The target is methyltransferase type 11 from Desulforamulus ruminis.

Target sequence: MRLHIREFKMMNTWPRRFVQKHLEWRTFQRFGLNPWQKEVLEIGCGSGYGACLLLNSSPKDYVGIDLMPEQIALARQRGLKNASFLKMDAADLNHFADESKDLIVIFGILHHVPEWKKVIKECYRVLRRDGDFYVQEPCKRFLQIWDFFLRWHHPLDSCFSLKEFENQLVAEKFTILHRRNFAGMGLYRAHKKCK

Starting minibinder sequence: HKTEYERTRDAVREGIRHLRQQPDFLRELKEDADAGDEKARTSYRKVLAGTKGFLIILEFLAKNLPEDIRAALAEYREILDEMERQAAADQ

Predicted complex (target, then binder):
Amino acid sequence: MRLHIREFKMMNTWPRRFVQKHLEWRTFQRFGLNPWQKEVLEIGCGSGYGACLLLNSSPKDYVGIDLMPEQIALARQRGLKNASFLKMDAADLNHFADESKDLIVIFGILHHVPEWKKVIKECYRVLRRDGDFYVQEPCKRFLQIWDFFLRWHHPLDSCFSLKEFENQLVAEKFTILHRRNFAGMGLYRAHKKCK
Amino acid sequence: HKTEYERTRDAVREGIRHLRQQPDFLRELKEDADAGDEKARTSYRKVLAGTKGFLIILEFLAKNLPEDIRAALAEYREILDEMERQAAADQ
């Protein structure tokens, strides 16, 4: 047998990084994402690929959180200066004070979180006035198509339509400044207005 | 500063570099699956579907790029479509 499970996983991780770099990151930049001298929180940082993208723009401070300790270990191994990586549940951001971040970024992880509405509420709390929440999320139908082809099993009760997601952003008092739908992948810039 | 065209072209070229390895990887998975490895069978179907999905993304990105790039993607489309026909025939 020539096939190894580890080699299979390595051969399949690059499509996600390609999409994150060339579709999500580019679109967020077009929406005005600029980490320069900002306090940045990334929710669902994984092994730190998003951190590499964000830190290239010299933020004042970067914190990445992920639920999986093995992902945090991989992120820390990158040796990125001025970056902190914390094991944390996205639904419980009590570690962060009210209005303590200028910029929050999510690259497609809320469809894994049953309490995704609570995460949006906490993002609003943690974000400073005039701060921005940049988020990518696939719609439920997009995930159902990929799960069928890839034999992945996403929790159904945490999946949502893009309309549900947009309604929740507004219900949590965000103003959607920019949105784009790329083949069922929603991309948003959600703004916390100055009073 | 790269132009929007140059960014798109470079992204598609990067994607094609990744695609080049996929047919041989899929053939190895199919050989193991045909030899009775059920994990390889599942992996083969998953990788094939994911590679076809990724190709769709590259085709969208390449819409306004030169014909040689689009022709290269069409060759991968033919290869993957043939693999899918063979998988269907094996059932």

All structures and binding changes described here were predicted by a computational model rather than measured.

## Trial 1: an arginine on helix 2

Carrying L58R, the binder was predicted to bind far worse than the starting design, which remained the running best. The leucine had rested against target F18, and the variant could not be placed reliably. A charged side chain is probably a poor replacement at this hydrophobic contact.

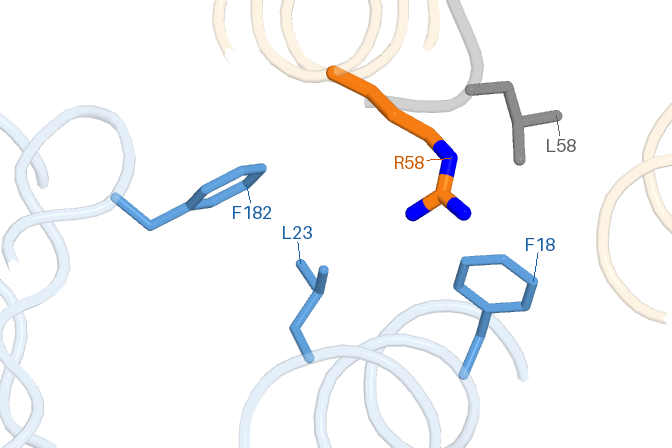
L58R laid onto the earlier design's pose, with the old side chain gray, the new one orange, and target F18, L23 and F182 blue. Dashes in these pictures mark polar contacts in a single prediction; a bond that most other predictions lack is treated as absent in the text.

## Trial 2: positions 25, 32 and 57

F25L+D32N+I57Q gave a far worse predicted binder and was dropped. On helix 1, F25 had contacted target L3, F8 and M11, and D32 had met target M1. On helix 2, I57 had only grazed target V19 and L23. No dependable complex emerged. Shrinking the F25 ring to leucine may have loosened a hydrophobic cluster, but that mutation was not tested alone.

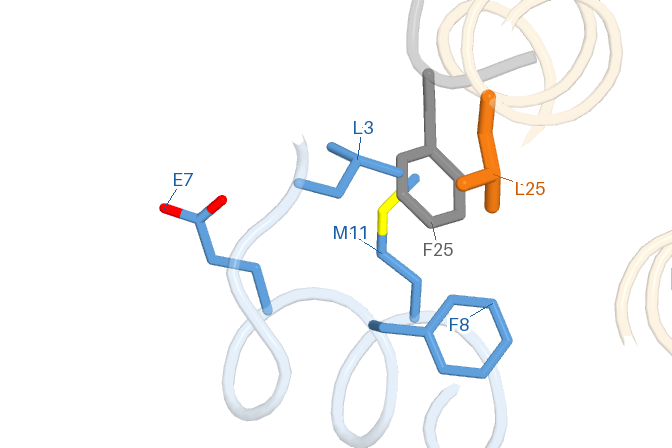
F25L with target L3, E7, F8 and M11.

## Trial 3: an aspartate and two tyrosines

E4D+A11Y+K46Y sharply weakened predicted affinity and was discarded. Binder E4 had formed salt bridges with target R26 and R30, A11 had sat against target F18 and H22, and K46 had touched target W152. The variant's placement was uncertain. Aspartate's shorter reach and tyrosine's bulk in an alanine-sized space are both plausible causes.

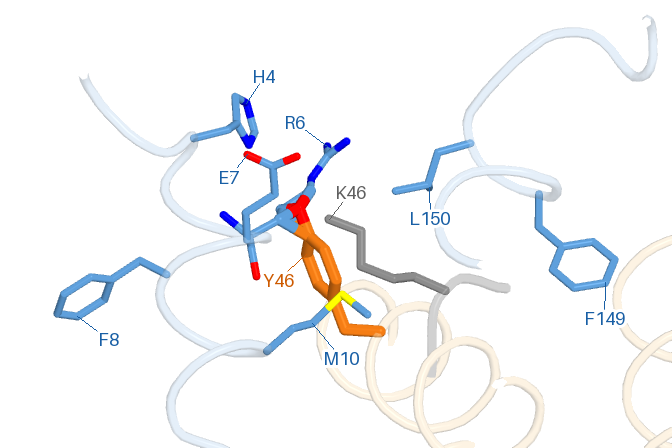
K46Y with target residues including F8, F149 and L150.

## Trial 4: an extra methyl group

With S43T on helix 2, the binder was expected to bind about as well as the running best, so serine stayed. Threonine kept the contact with target F8 and added target M1. The binder also shifted, bringing its E14 against target W14 while its Q22 moved off that ring. These small changes apparently brought no net benefit.

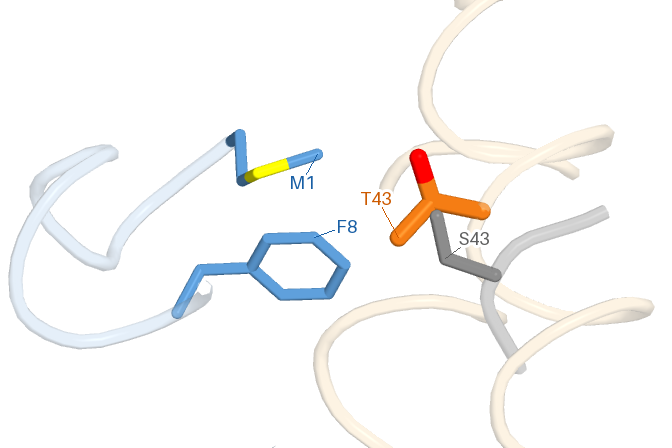
S43T with target M1 and F8.

## Trial 5: one ring for another

H18F made a better predicted binder, which became the running best. The histidine on helix 1 had leaned on target W14, and phenylalanine covered both W14 and P15. A larger, nonpolar ring probably suits the surfaces of tryptophan and proline better. Elsewhere, binder I57 gained a contact with target F182.

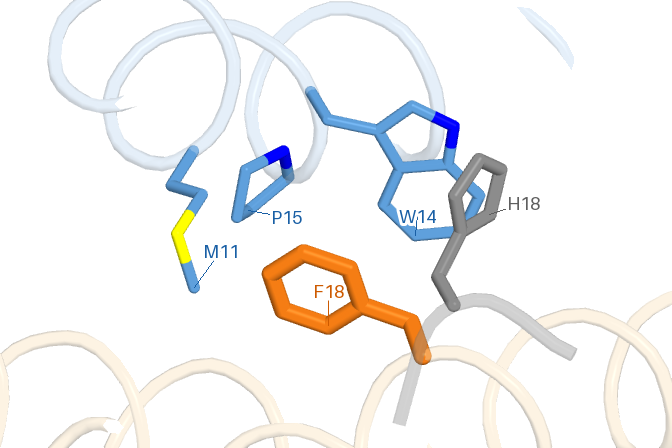
H18F with target M11, W14 and P15.

## Trial 6: positions 7, 47 and 60

R7F+V47Y+F60Q improved computed affinity, and all three were carried forward. Binder R7 had lain against target R26, putting positive charges close together, and phenylalanine kept the contact without the repulsion. Binder V47 had only brushed target F8 and N12, whereas the longer tyrosine settled against target M11. Binder Q60 met target F182, as F60 had. Charge relief and fuller packing could both have helped, though their shares are unknown.

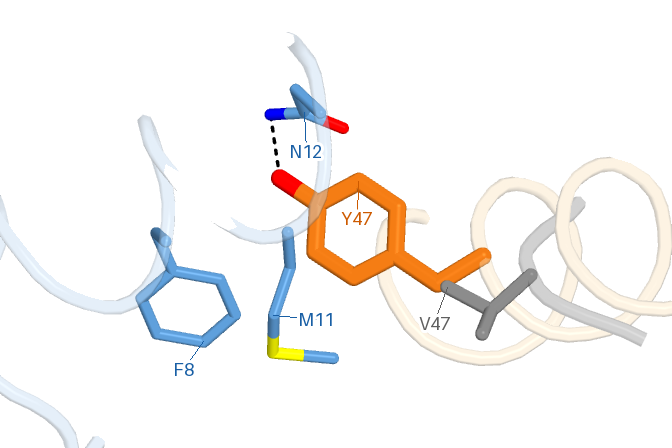
V47Y with target F8, M11 and N12.

## Trial 7: proline to valine

Carrying P23V, the binder was predicted to bind worse than the running best, so proline stayed. Neither residue at this helix 1 position touched the target consistently, but binder A49 lost its contact with target L150. Proline restricts the backbone, so replacing it may have acted indirectly through the binder's shape.

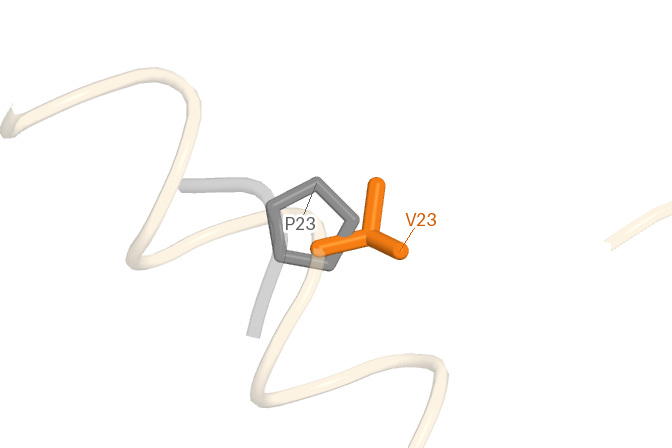
P23V, with no target residue close enough to draw.

## Trial 8: a ring at position 56

I56F produced a better binder in the model and became the running best. Isoleucine had made no lasting contact, while phenylalanine reached from helix 2 to target W146 and A183. The larger side chain likely brought more hydrophobic surface into the interface. A salt bridge also appeared between binder E84 and target R151.

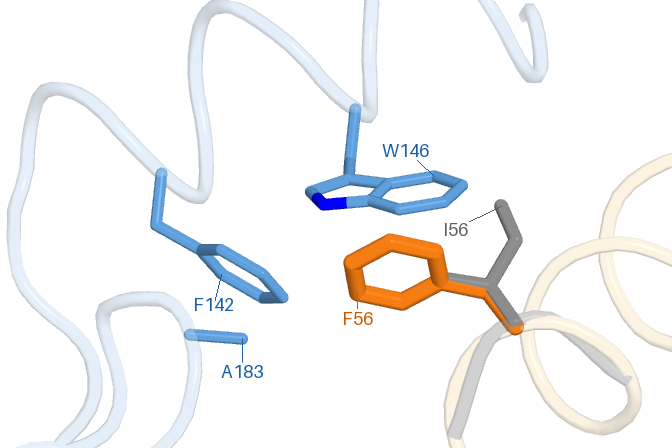
I56F with target F142, W146 and A183.

## Trial 9: position 23 revisited

P23V, now in the design containing F56, again weakened predicted affinity and was left out. The position still had no stable partner on the target, but the binder shifted and its E84 lost the salt bridge to target R151. This too suggests an indirect effect.

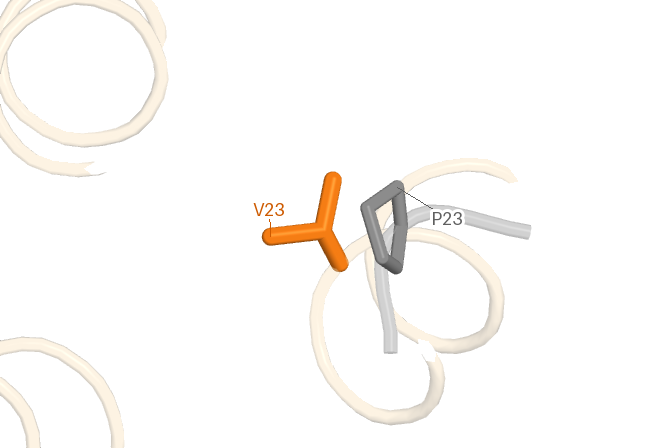
P23V, with no target residue within drawing distance.

## Trial 10: three branched side chains

With E14V+S43V+Y47I, the binder was expected to bind far worse, and the running best stood. Binder E14 had lain against target W14 and hydrogen-bonded to target H22. Binder S43 and Y47 had both touched target F8, with Y47 also meeting target N12. The model found no convincing arrangement for the variant. Valine's side chain cannot make that hydrogen bond and isoleucine lacks tyrosine's reach, so either loss may have mattered.

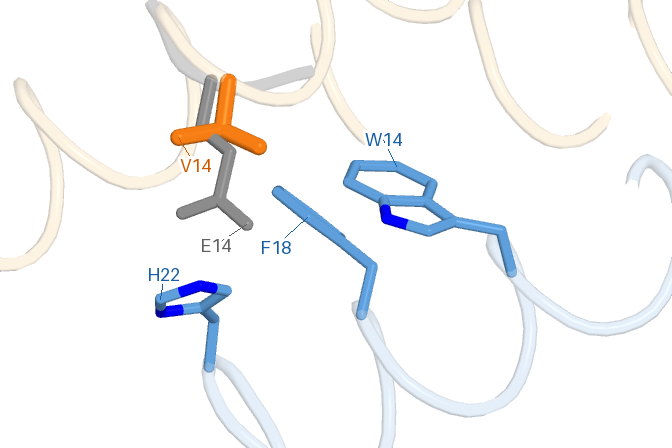
E14V laid onto the earlier design's pose, with target W14, F18 and H22.

## Trial 11: positions 22, 23 and 61

Q22A+P23V+L61M yielded a better predicted binder, and the whole set entered the running best. Binder A22 nestled against target M11, which glutamine had only skimmed. Binder M61 kept leucine's contacts with target F18 and F182 and added target L23, perhaps because methionine is longer and more flexible. Binder V23 still made no consistent contact.

The binder shifted, bringing its F18 and Q21 onto target M10 and its K46 near target R151, while its A49 left target L150 and its E84 salt bridge broke. Since P23V alone had hurt twice, its companions may have outweighed or altered its effect.

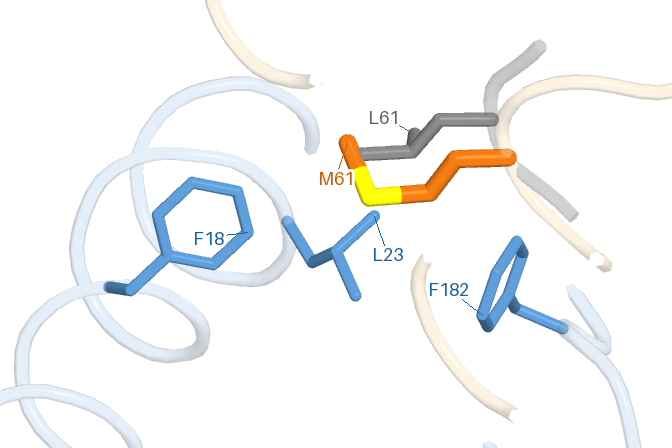
L61M with target F18, L23 and F182.

## Trial 12: a charge reversal

K46E left predicted affinity about where it was and was not kept. The lysine on helix 2 had pressed against target R151 despite their like charges. Glutamate removed that repulsion but made only glancing contact with target F148 and R151. Lost packing may have cancelled the electrostatic benefit.

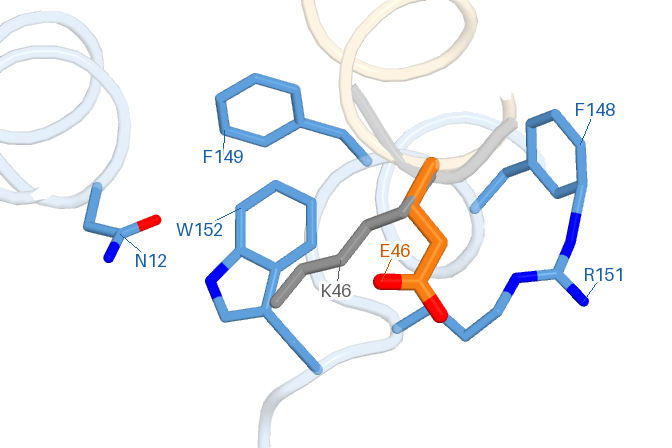
K46E with target N12, F148, F149, R151 and W152.

## Trial 13: three mutations on helix 2

Carrying Y47F+L58V+M61S, the binder was modelled as binding far worse than the running best and was set aside. It adopted a different pose. Binder Y47 had contacted target F8, M11 and N12, with a hydrogen bond to N12, but F47 landed on target W14 and L23. Binder position 58 moved from target F18 to F149, and S61 merely grazed target F148 and F149. Removing the tyrosine hydroxyl while shortening two hydrophobic side chains probably undermined the original fit.

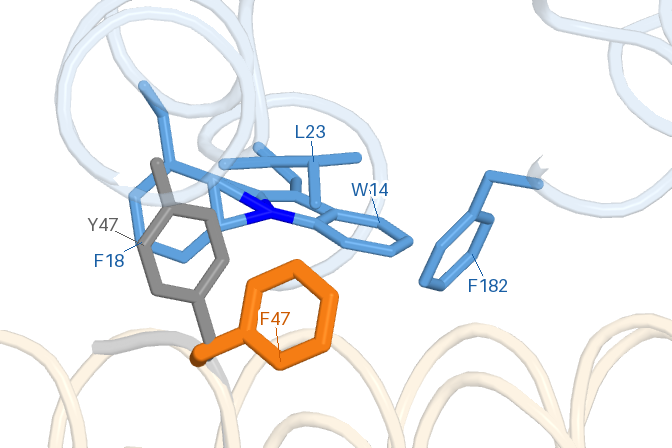
Y47F, with the old binder laid onto the new pose, beside target W14, F18, L23 and F182.

## Trial 14: positions 14, 29 and 54

E14K+L29T+F54M gave a far worse predicted binder and was rejected. Binder E14 had hydrogen-bonded to target H22, L29 had touched target L3 and F8, and F54 had covered target W14, P15 and F18. With no trustworthy placement for the variant, the cause could lie in the reversed charge, the smaller polar threonine, the missing ring or a combination.

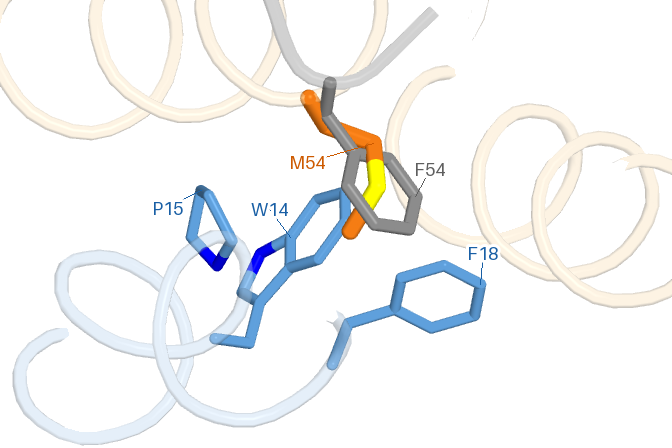
F54M with target W14, P15 and F18.

## Trial 15: methionine at position 18

The binder mutation F18M weakened computed affinity, so phenylalanine stayed. Its ring had spanned target M10, M11, W14 and P15, whereas methionine met target W14 and the target's own F18. Binder A11, E14 and Q21 lost contacts too. With histidine also less favored here, the site seems to prefer a side chain that is both aromatic and nonpolar.

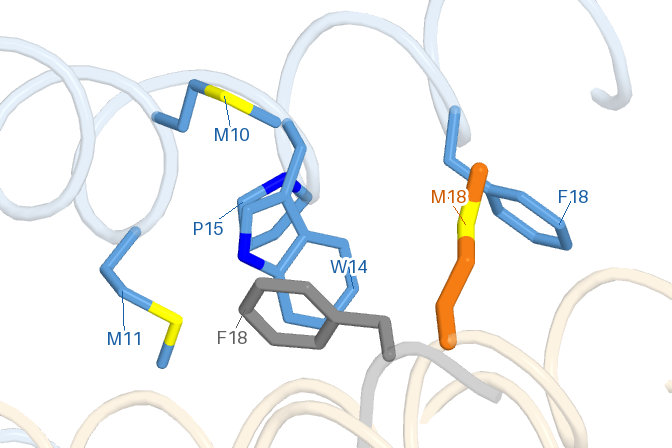
Binder F18M with target M10, M11, W14, P15 and F18.

## What this target wants

The best design overall came from trial 11. It carried R7F+H18F+Q22A+P23V+V47Y+I56F+F60Q+L61M and was predicted to bind far better than the start, with a confidently modelled interface.

Final sequence: HKTEYEFTRDAVREGIRFLRQAVDFLRELKEDADAGDEKARTSYRKYLAGTKGFLFILEQMAKNLPEDIRAALAEYREILDEMERQAAADQ

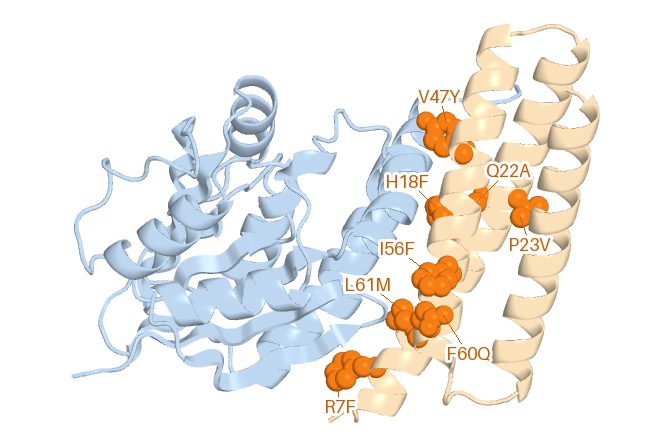
The final complex, with the target pale blue, the binder pale orange and side chains that differ from the start as orange spheres.

The predictions favor broad hydrophobic coverage of the target from L3 to L23. Aromatic side chains at binder positions 18, 25, 47 and 54 supplied much of it, supported by small alanines at 11 and 22 and by nonpolar L29, L58 and M61. Binder F56 and I57 extended that coverage to target F142, I145, W146, F182 and A183. Phenylalanines at binder positions 18 and 56 have the clearest support, since each helped as a single mutation.

The favored design also held a salt bridge from binder E4 to target R30 and hydrogen bonds from binder E14 and Y47 to target H22 and N12, respectively, with uncharged binder F7 beside target R26. These positions were only mutated in groups, so their individual value is less certain.

The predictions argue against arginine at binder position 58, giving up the ring at 18, and making P23V on its own. They also disfavor combinations that shrink the hydrophobic side chains, crowd position 11 or remove the hydrogen-bonding groups.